Minibinder design against Bacteroidota flavodoxin

Target, flavodoxin from Bacteroidota: MSFRDYICVKAKLMKTAILYASTHGTSEKAAQLLSDKIGNCDLINLRKIKKVDLNDYSKLIIGGSIHMGKMQQRVRSFIEKYQAEIIDKKFALFMCCMDEKQEENQLKSAFPADLQAKAVMVTGIGGEFLFDKMNFLERAMVKKISGSNESVHRLYMDKIEALADAMKQ

Starting binder: NDEEELERQLEPVLDLMIYAFANGLIEDEEVVDRIIRRLERFVRFLKRVSGEDIDPEEAFDRLFDIYFLLTQ

Structure prediction before any mutation:
Amino acid sequence: MSFRDYICVKAKLMKTAILYASTHGTSEKAAQLLSDKIGNCDLINLRKIKKVDLNDYSKLIIGGSIHMGKMQQRVRSFIEKYQAEIIDKKFALFMCCMDEKQEENQLKSAFPADLQAKAVMVTGIGGEFLFDKMNFLERAMVKKISGSNESVHRLYMDKIEALADAMKQ
Amino acid sequence: NDEEELERQLEPVLDLMIYAFANGLIEDEEVVDRIIRRLERFVRFLKRVSGEDIDPEEAFDRLFDIYFLLTQ
Repeated sequence: MSFRDYICVKAKLMKTAILYASTHGTSEKAAQLLSDKIGNCDLINLRKIKKVDLNDYSKLIIGGSIHMGKMQQRVRSFIEKYQAEIIDKKFALFMCCMDEKQEENQLKSAFPADLQAKAVMVTGIGGEFLFDKMNFLERAMVKKISGSNESVHRLYMDKIEALADAMKQ
Repeated sequence: NDEEELERQLEPVLDLMIYAFANGLIEDEEVVDRIIRRLERFVRFLKRVSGEDIDPEEAFDRLFDIYFLLTQ
């Protein structure tokens, strides 16, 4: 192994990929916050990117929103395709869940059990909705239900920080 | 006006979604497929009228989250 090959291997071993599936949503906000705290991260939006070369990364953070006990399809499909590669790396899992009472139950079904057992951390990180960032459909739903015009800021910053700290090591 | 007409065209879709969310019907894949197809038709209308481009599947997910956030 040449010195240049050694340096390239060390650089890859330090890089983190953060994989999520949303545009302008909670998962993207969480991914950005994690990237800012960890450093040397690539943010990979699974709604936009069809193929990922995991060999470029030594560490992975994978997350998305959960609905009725099921993780988003784009995240589930990624995990099903790459599970053998994921389990051989250092990785953490997160889910965006607004229902605090059901968080523990939903987290049990959010990811395959063998991944949860091997992950450095598996956690819910709450969520948020920013009134000023809502599109036409989102504003229409708010108007129909309650007329609420306030943003919701329920991200669990302590969990995001703990996940980032665990992955820095 | 144009915004009122858009809301009127959207009203049946939102009513269906609220009913389905409130009654746990979204566990039925046929119900979800029907809702997404109606949402697809509306977002195509919205794109023609306003130019706003909304992904129907992402919209379904976000409207679900908004509904449960506001009704807890």

All structures and binding effects were computed with a model, not measured.

1. E7D/F42Y left predicted binding essentially unchanged, and the starting design remained the parent sequence. In binder helix 2, Tyr42 lay against target Phe136 and Leu137 as Phe42 had, suggesting room for the added hydroxyl. In helix 1, binder Glu7 had only grazed target Lys143, so the shorter Asp had little to lose.

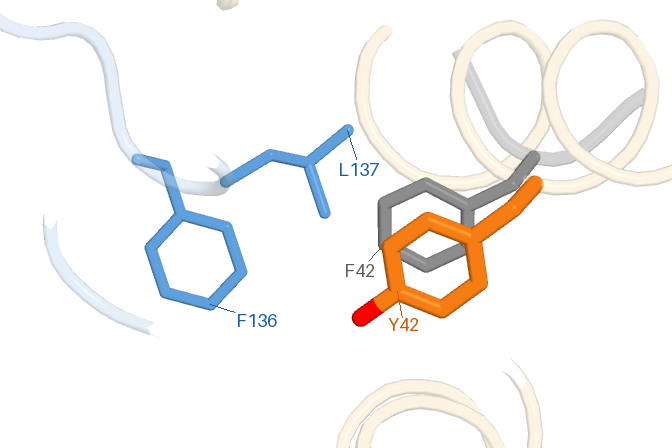
F42Y beside target Phe136 and Leu137, with the old side chain in gray, the new one in orange and target residues in blue. Each close-up shows one of several predicted models, with close polar atoms joined by dashes; the text counts only contacts that most of the models share.

2. E27S/L69R was predicted to weaken binding and was not kept. Binder Ser27, in a loop, lost the contact Glu had made with target Met68. In helix 3, binder Leu69 had packed against target Met98, Phe129 and Val152. Arg kept the first two and hydrogen-bonded to the target's Glu128 backbone. Placing a positive charge among these nonpolar groups may have been costly, though either mutation could have been responsible.

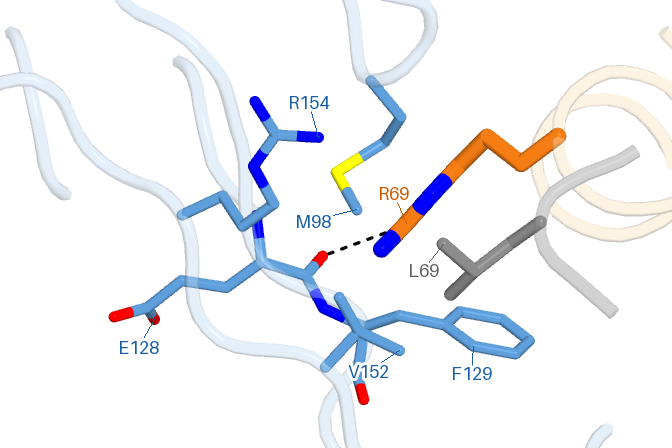
L69R with target Met98, Glu128, Phe129, Val152 and Arg154.

3. L10Y/F42L/L69E was about level with the parent sequence by the score, and was set aside. Binder Tyr10, in helix 1, reached target Ala140 as well as Phe136, while the smaller Leu42 touched only target Leu137. Binder Glu69 gave up target Met98 and Val152, stayed against Phe129 and hydrogen-bonded to Thr26. The new contacts may have offset the lost packing.

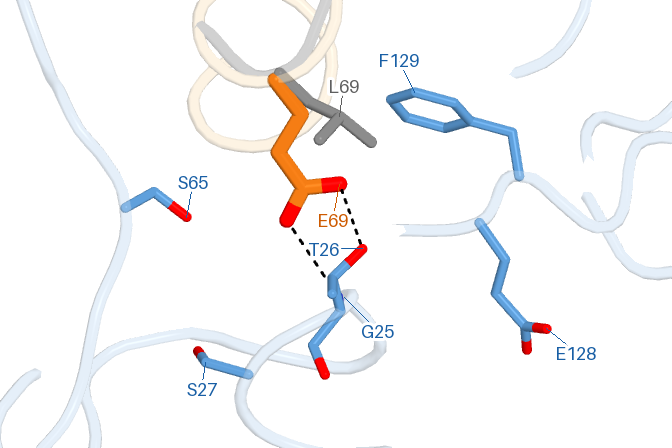
L69E near target Thr26, Glu128 and Phe129, with the old binder laid onto the new pose.

4. D61S/L63R, both in helix 3, was predicted to bind far more weakly and was discarded. The model could not place this candidate reliably. Binder Asp61 had hydrogen-bonded to target His67, and Leu63 had nestled against target Leu137, Glu138 and Met141. Putting a long, charged side chain into that largely hydrophobic site was the likelier problem, although it was not tested alone.

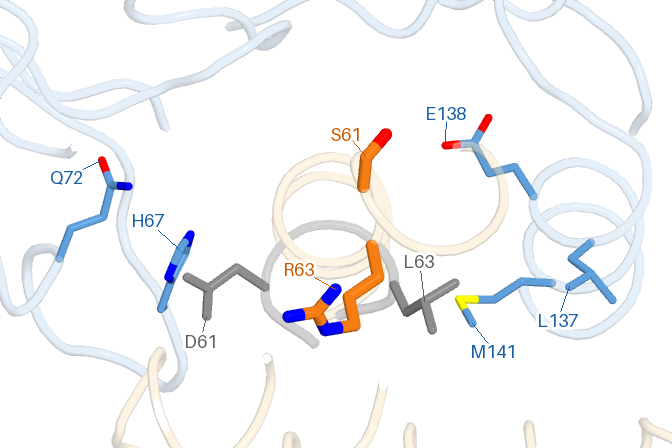
D61S and L63R with target His67, Leu137, Glu138 and Met141.

5. E27L/D55E/I66K was far inferior by the score and was dropped. No dependable binding mode emerged. In the parent sequence, loop residues Glu27 and Asp55 had touched target Met68 and formed a salt bridge with target Arg47, respectively. Binder Ile66, in helix 3, had packed against target Phe129, Glu138 and Met141, where a flexible, charged Lys was probably a poor substitute for a branched hydrocarbon.

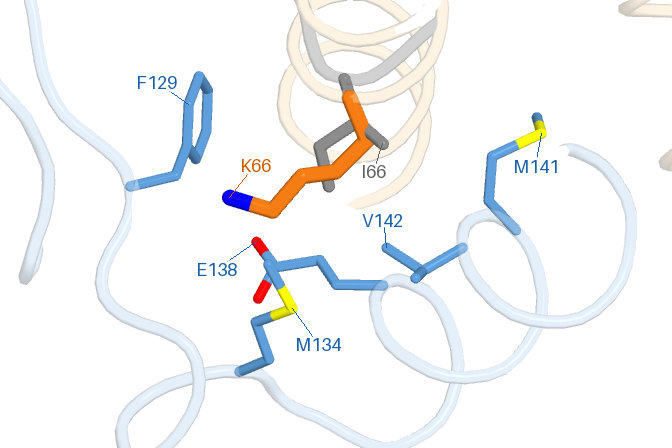
I66K near target Phe129, Glu138 and Met141, with the candidate laid onto the earlier design's pose.

6. M17L/D55E/R62H was predicted to weaken binding sharply, so the parent sequence stood. Its position on the target was uncertain. Binder Met17, in helix 1, had only brushed target Met141, but Arg62 in helix 3 had rested on target Phe129 and formed a salt bridge with Glu138. His, shorter and mostly uncharged, would struggle to replace that pairing. D55E, shared with candidate 5, could also have contributed.

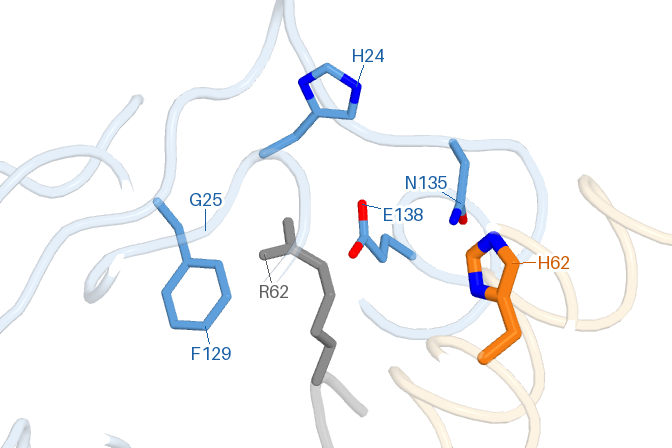
R62H near target Phe129 and Glu138, with the candidate laid onto the earlier design's pose.

7. V43S/L69F made no appreciable difference to predicted binding and was not adopted. Binder Phe69 occupied the same site as Leu, against target Met98, Phe129 and Val152, so the ring seemed to fit without adding much. In helix 2, binder Ser43 lost only a marginal contact with target Leu137.

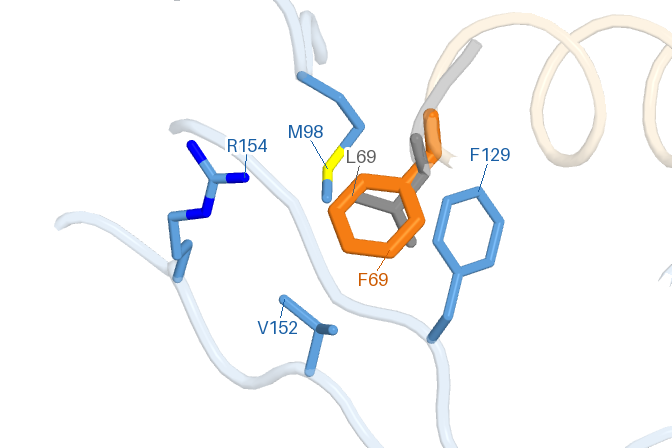
L69F with target Met98, Phe129, Val152 and Arg154.

8. With F64L/L70F, predicted binding stayed about the same, and the parent sequence was retained. In helix 3, binder Leu64 kept target His67 but lost Met68, which binder Phe68 now touched. Just past the helix, binder Phe70 covered target Val142 and Ile145 as Leu had, and also reached Ser146. Both exchanges preserved hydrophobic character, which may explain why they were tolerated.

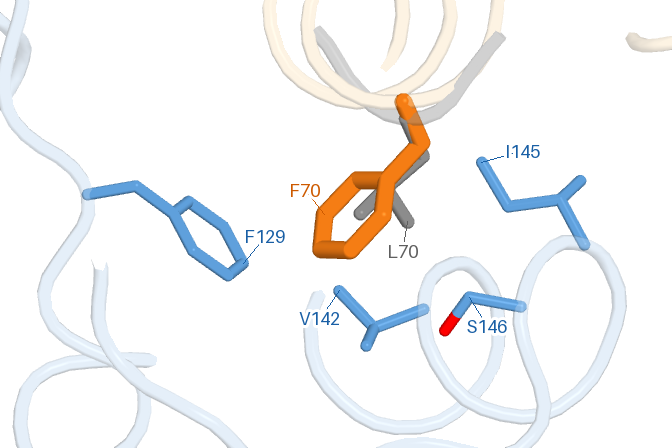
L70F near target Val142, Ile145 and Ser146, with the old binder laid onto the new pose.

9. L14V/L70E was inferior by the score and was not carried forward. In helix 1, the shorter binder Val14 kept target Met141 and Lys144 but no longer reached Ala140. Binder Glu70 lost target Val142 and sat against Ile145. Thinner packing and a carboxylate beside a nonpolar surface were both plausible costs.

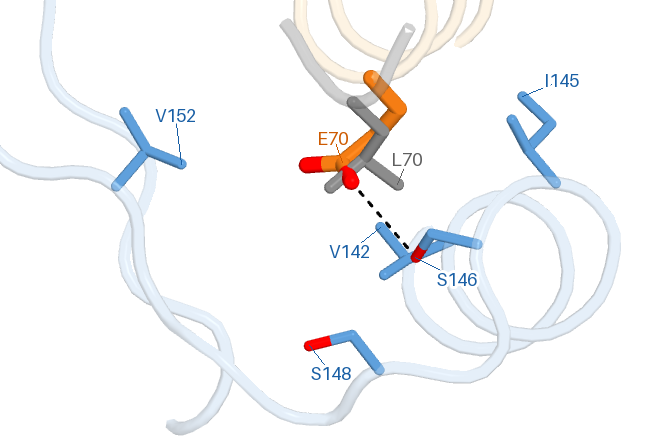
L70E with target Val142, Ile145 and Ser146.

10. F21Y/I66S/L70I was predicted to bind more weakly and was set aside. The modelled complex was too uncertain for its contacts to be read. Binder Phe21, in helix 1, had scarcely met target Met141, and Ile70 kept the nonpolar character of the Leu beside target Val142 and Ile145. The most suspect change was binder Ser66, small and polar where Ile had packed against target Phe129, Glu138 and Met141.

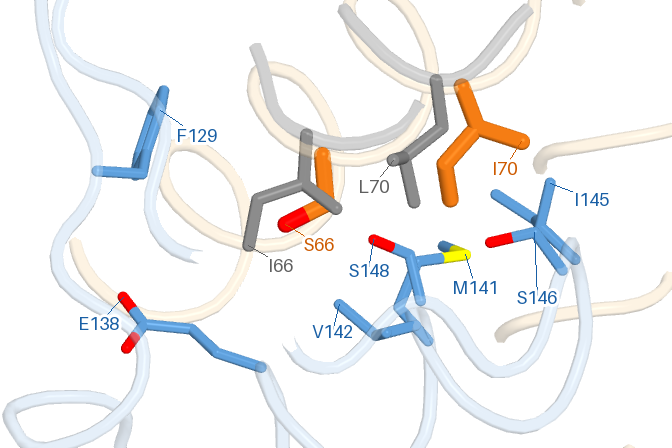
I66S and L70I near target Phe129, Met141, Val142 and Ile145, with the candidate laid onto the earlier design's pose.

11. D15S/D61Y neither strengthened nor weakened predicted binding noticeably, and was not kept. In helix 1, binder Ser15 lost the salt bridge from Asp to target Lys144. Binder Tyr61 still lay against target His67, but without the hydrogen bond. Neither polar interaction appeared essential, perhaps because binder Glu11 and Asp65 offered the same target residues other partners.

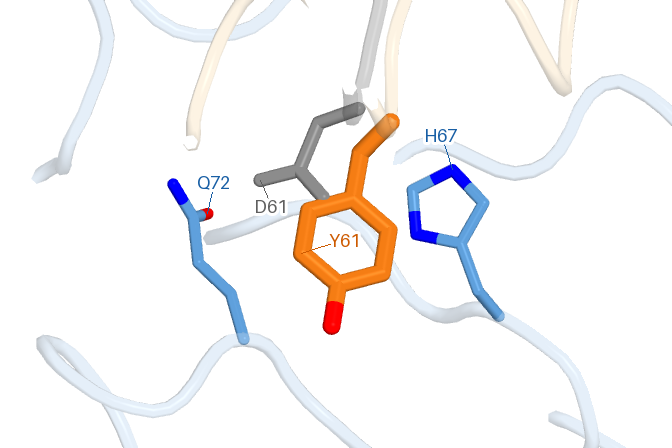
D61Y with target His67 and Gln72.

12. F42L/L69F/L70G was predicted to bind far more tightly and became the parent sequence. Binder Phe69 left the site formed by target Met98, Phe129 and Val152 and packed against target Ile66 and Gln106. Binder Gly70 gave up target Val142 and Ile145 and lightly touched Met98, Glu128 and Phe129, while Leu42 made no lasting contact. F42L and L69F had each appeared in neutral candidates, where Phe69 had not moved. This suggested that the flexible Gly backbone let the end of helix 3 rearrange and deliver the ring to a new site, though L70G was never tested alone.

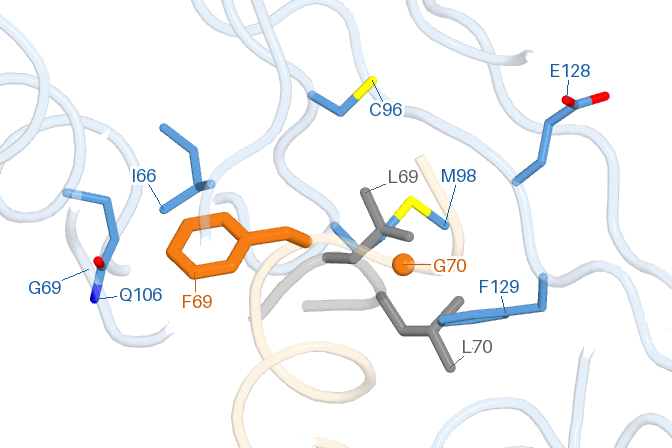
L69F and L70G near target Ile66, Met98, Gln106 and Phe129, with the old binder laid onto the new pose.

13. E52S/A59L was far inferior to the new parent sequence by the score and was discarded. The model found no convincing placement for it. Binder Glu52, in a loop, had only skimmed target Asn135 and Phe136, and Ala59 in helix 3 had just grazed target Leu137. Such slight contacts did not explain the loss, although the larger Leu may have crowded the interface or the binder's own core.

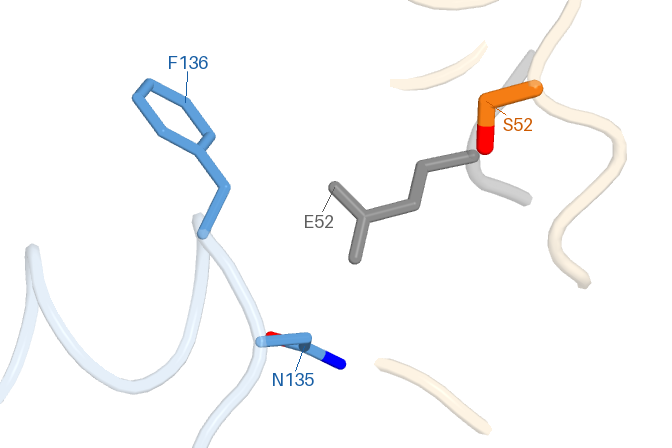
E52S with target Asn135 and Phe136.

14. L10F/E11I/F69Y was predicted to weaken binding greatly and was dropped. Its docking was unresolved. In helix 1, binder Leu10 had packed against target Phe136 and Ala140, and Glu11 had formed a salt bridge with target Lys144 that Ile could not make. Binder Tyr69 added a hydroxyl to the ring lying against target Ile66 and Gln106, where it may have lacked room or a partner. The three effects could not be separated.

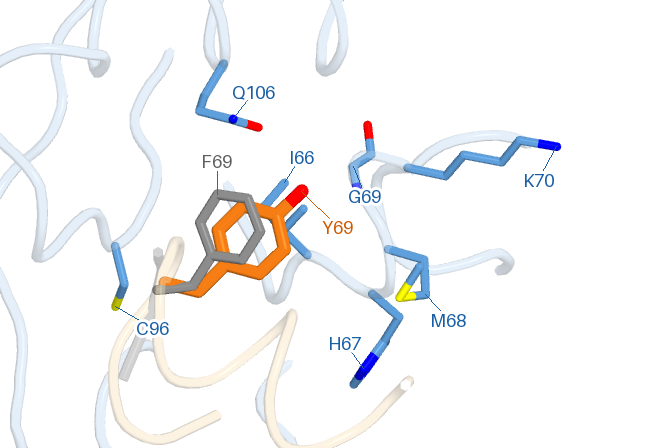
F69Y near target Ile66, Cys96 and Gln106, with the candidate laid onto the earlier design's pose.

15. For L14W/D65T, predicted binding was much weaker, and the parent sequence was retained. No reliable complex was obtained. Binder Leu14 had fitted against target Ala140 and Met141, where Trp may have been too bulky. In helix 3, binder Asp65 had hydrogen-bonded to target His67 and the backbone of Met68, an arrangement that the neutral, branched Thr was unlikely to reproduce.

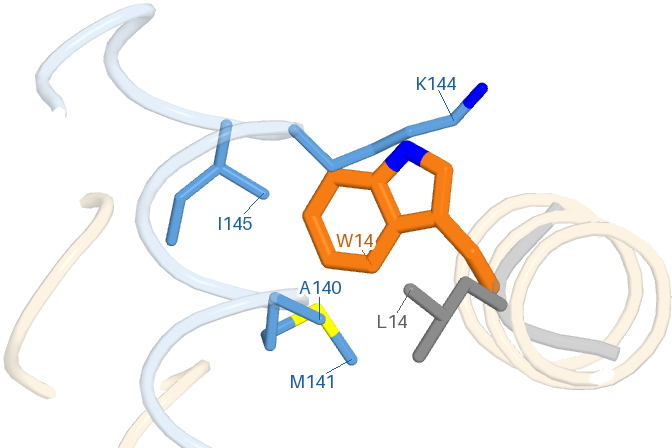
L14W near target Ala140, Met141 and Lys144, with the candidate laid onto the earlier design's pose.

16. F69L/G70L was inferior by the score and was not kept. It restored both original leucines while retaining binder Leu42. Binder Leu69 left target Ile66 and Gln106 for Val152, and Leu70 returned to target Val142 and Ile145. This reversal supported the view that Phe69 and Gly70, as a pair, contributed to the gain in candidate 12.

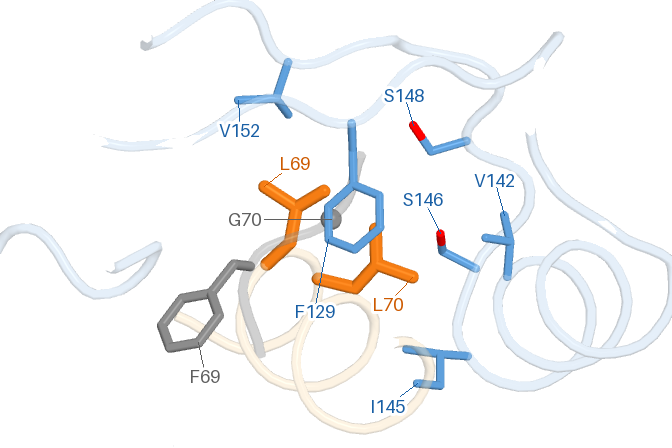
F69L and G70L near target Val142, Ile145 and Val152, with the old binder laid onto the new pose.

17. R34E/F68R was predicted to strengthen binding and became the parent sequence. In helix 3, binder Phe68 had touched target Asp99 and Gln102 and made a backbone hydrogen bond with Met98. Arg kept these, reached target Gln106, and added both a salt bridge and a backbone hydrogen bond with Asp99. A cation seemed better suited than a phenyl ring to this acidic, polar patch. Binder Phe69 also gained target Cys97. Binder position 34, in helix 2, made no steady contact before or after, though an indirect effect of its charge reversal was not excluded.

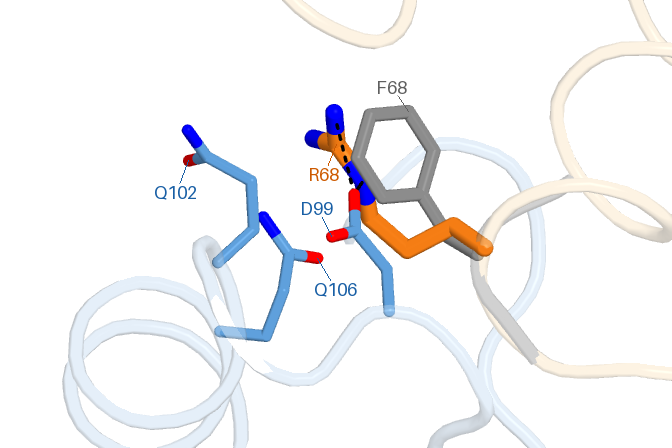
F68R with target Asp99, Gln102 and Gln106.

18. D15R/D65E/Y67H was predicted to bind far more weakly and was discarded. It could not be docked with confidence. Binder Arg15 replaced a salt-bridge partner of target Lys144 with a like charge. The longer binder Glu65 may have misplaced the carboxylate that Asp had held near target His67 and the Met68 backbone. In helix 3, binder His67 offered a smaller, more polar ring than the Tyr that had covered target Met141 and Ile145. Any of these could have contributed.

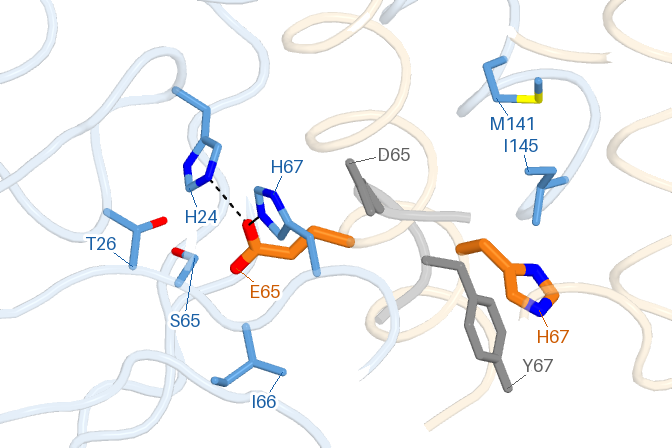
D65E and Y67H with target His67, Met141 and Ile145.

The best design was candidate 17, which carried R34E/F42L/F68R/L69F/L70G and was predicted to bind far more tightly than the starting binder: NDEEELERQLEPVLDLMIYAFANGLIEDEEVVDEIIRRLERLVRFLKRVSGEDIDPEEAFDRLFDIYRFGTQ

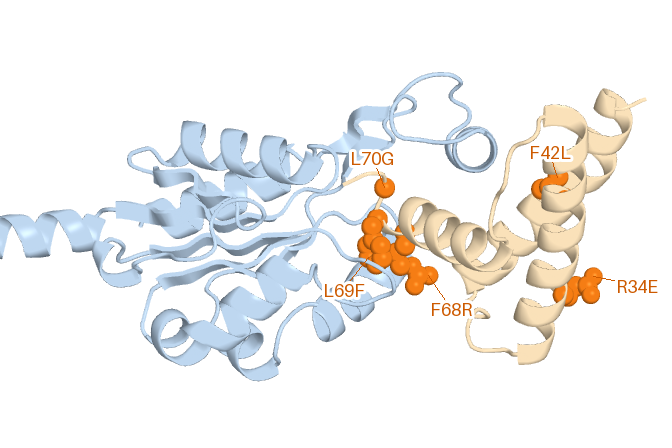
The final complex, with the target in pale blue, the binder in pale orange and side chains that differ from the start as orange spheres.

The predictions favored hydrophobic cover for the target helix running from Phe136 to Ile145. In the confidently modelled final complex, binder Leu6, Leu10, Leu14, Ile18, Phe21 and Leu42 supplied this from helices 1 and 2, and Leu63, Ile66 and Tyr67 from helix 3. Around them, binder Arg62 paired with target Glu138, Glu11 and Asp15 paired with target Lys144, and Asp65 engaged target His67 and the Met68 backbone.

The predicted gains centered on the binder's C-terminal end: a positive side chain at 68 for target Asp99, Phe at 69 against target Ile66, Cys97 and Gln106, and a flexible Gly at 70. In this arrangement, binder Thr71 hydrogen-bonded to the backbone of target Glu128 and Leu130, and binder Gln72 made backbone hydrogen bonds along target Ser22 to Thr26.

The predictions disfavored candidates with charged or small polar residues at binder positions 63 and 66, a replacement for Arg62 or Asp65, Trp at 14, Arg at 15, His at 67, Leu at 59, or Tyr in place of the relocated Phe69. Each of these came with other mutations, so they are cautions rather than isolated effects.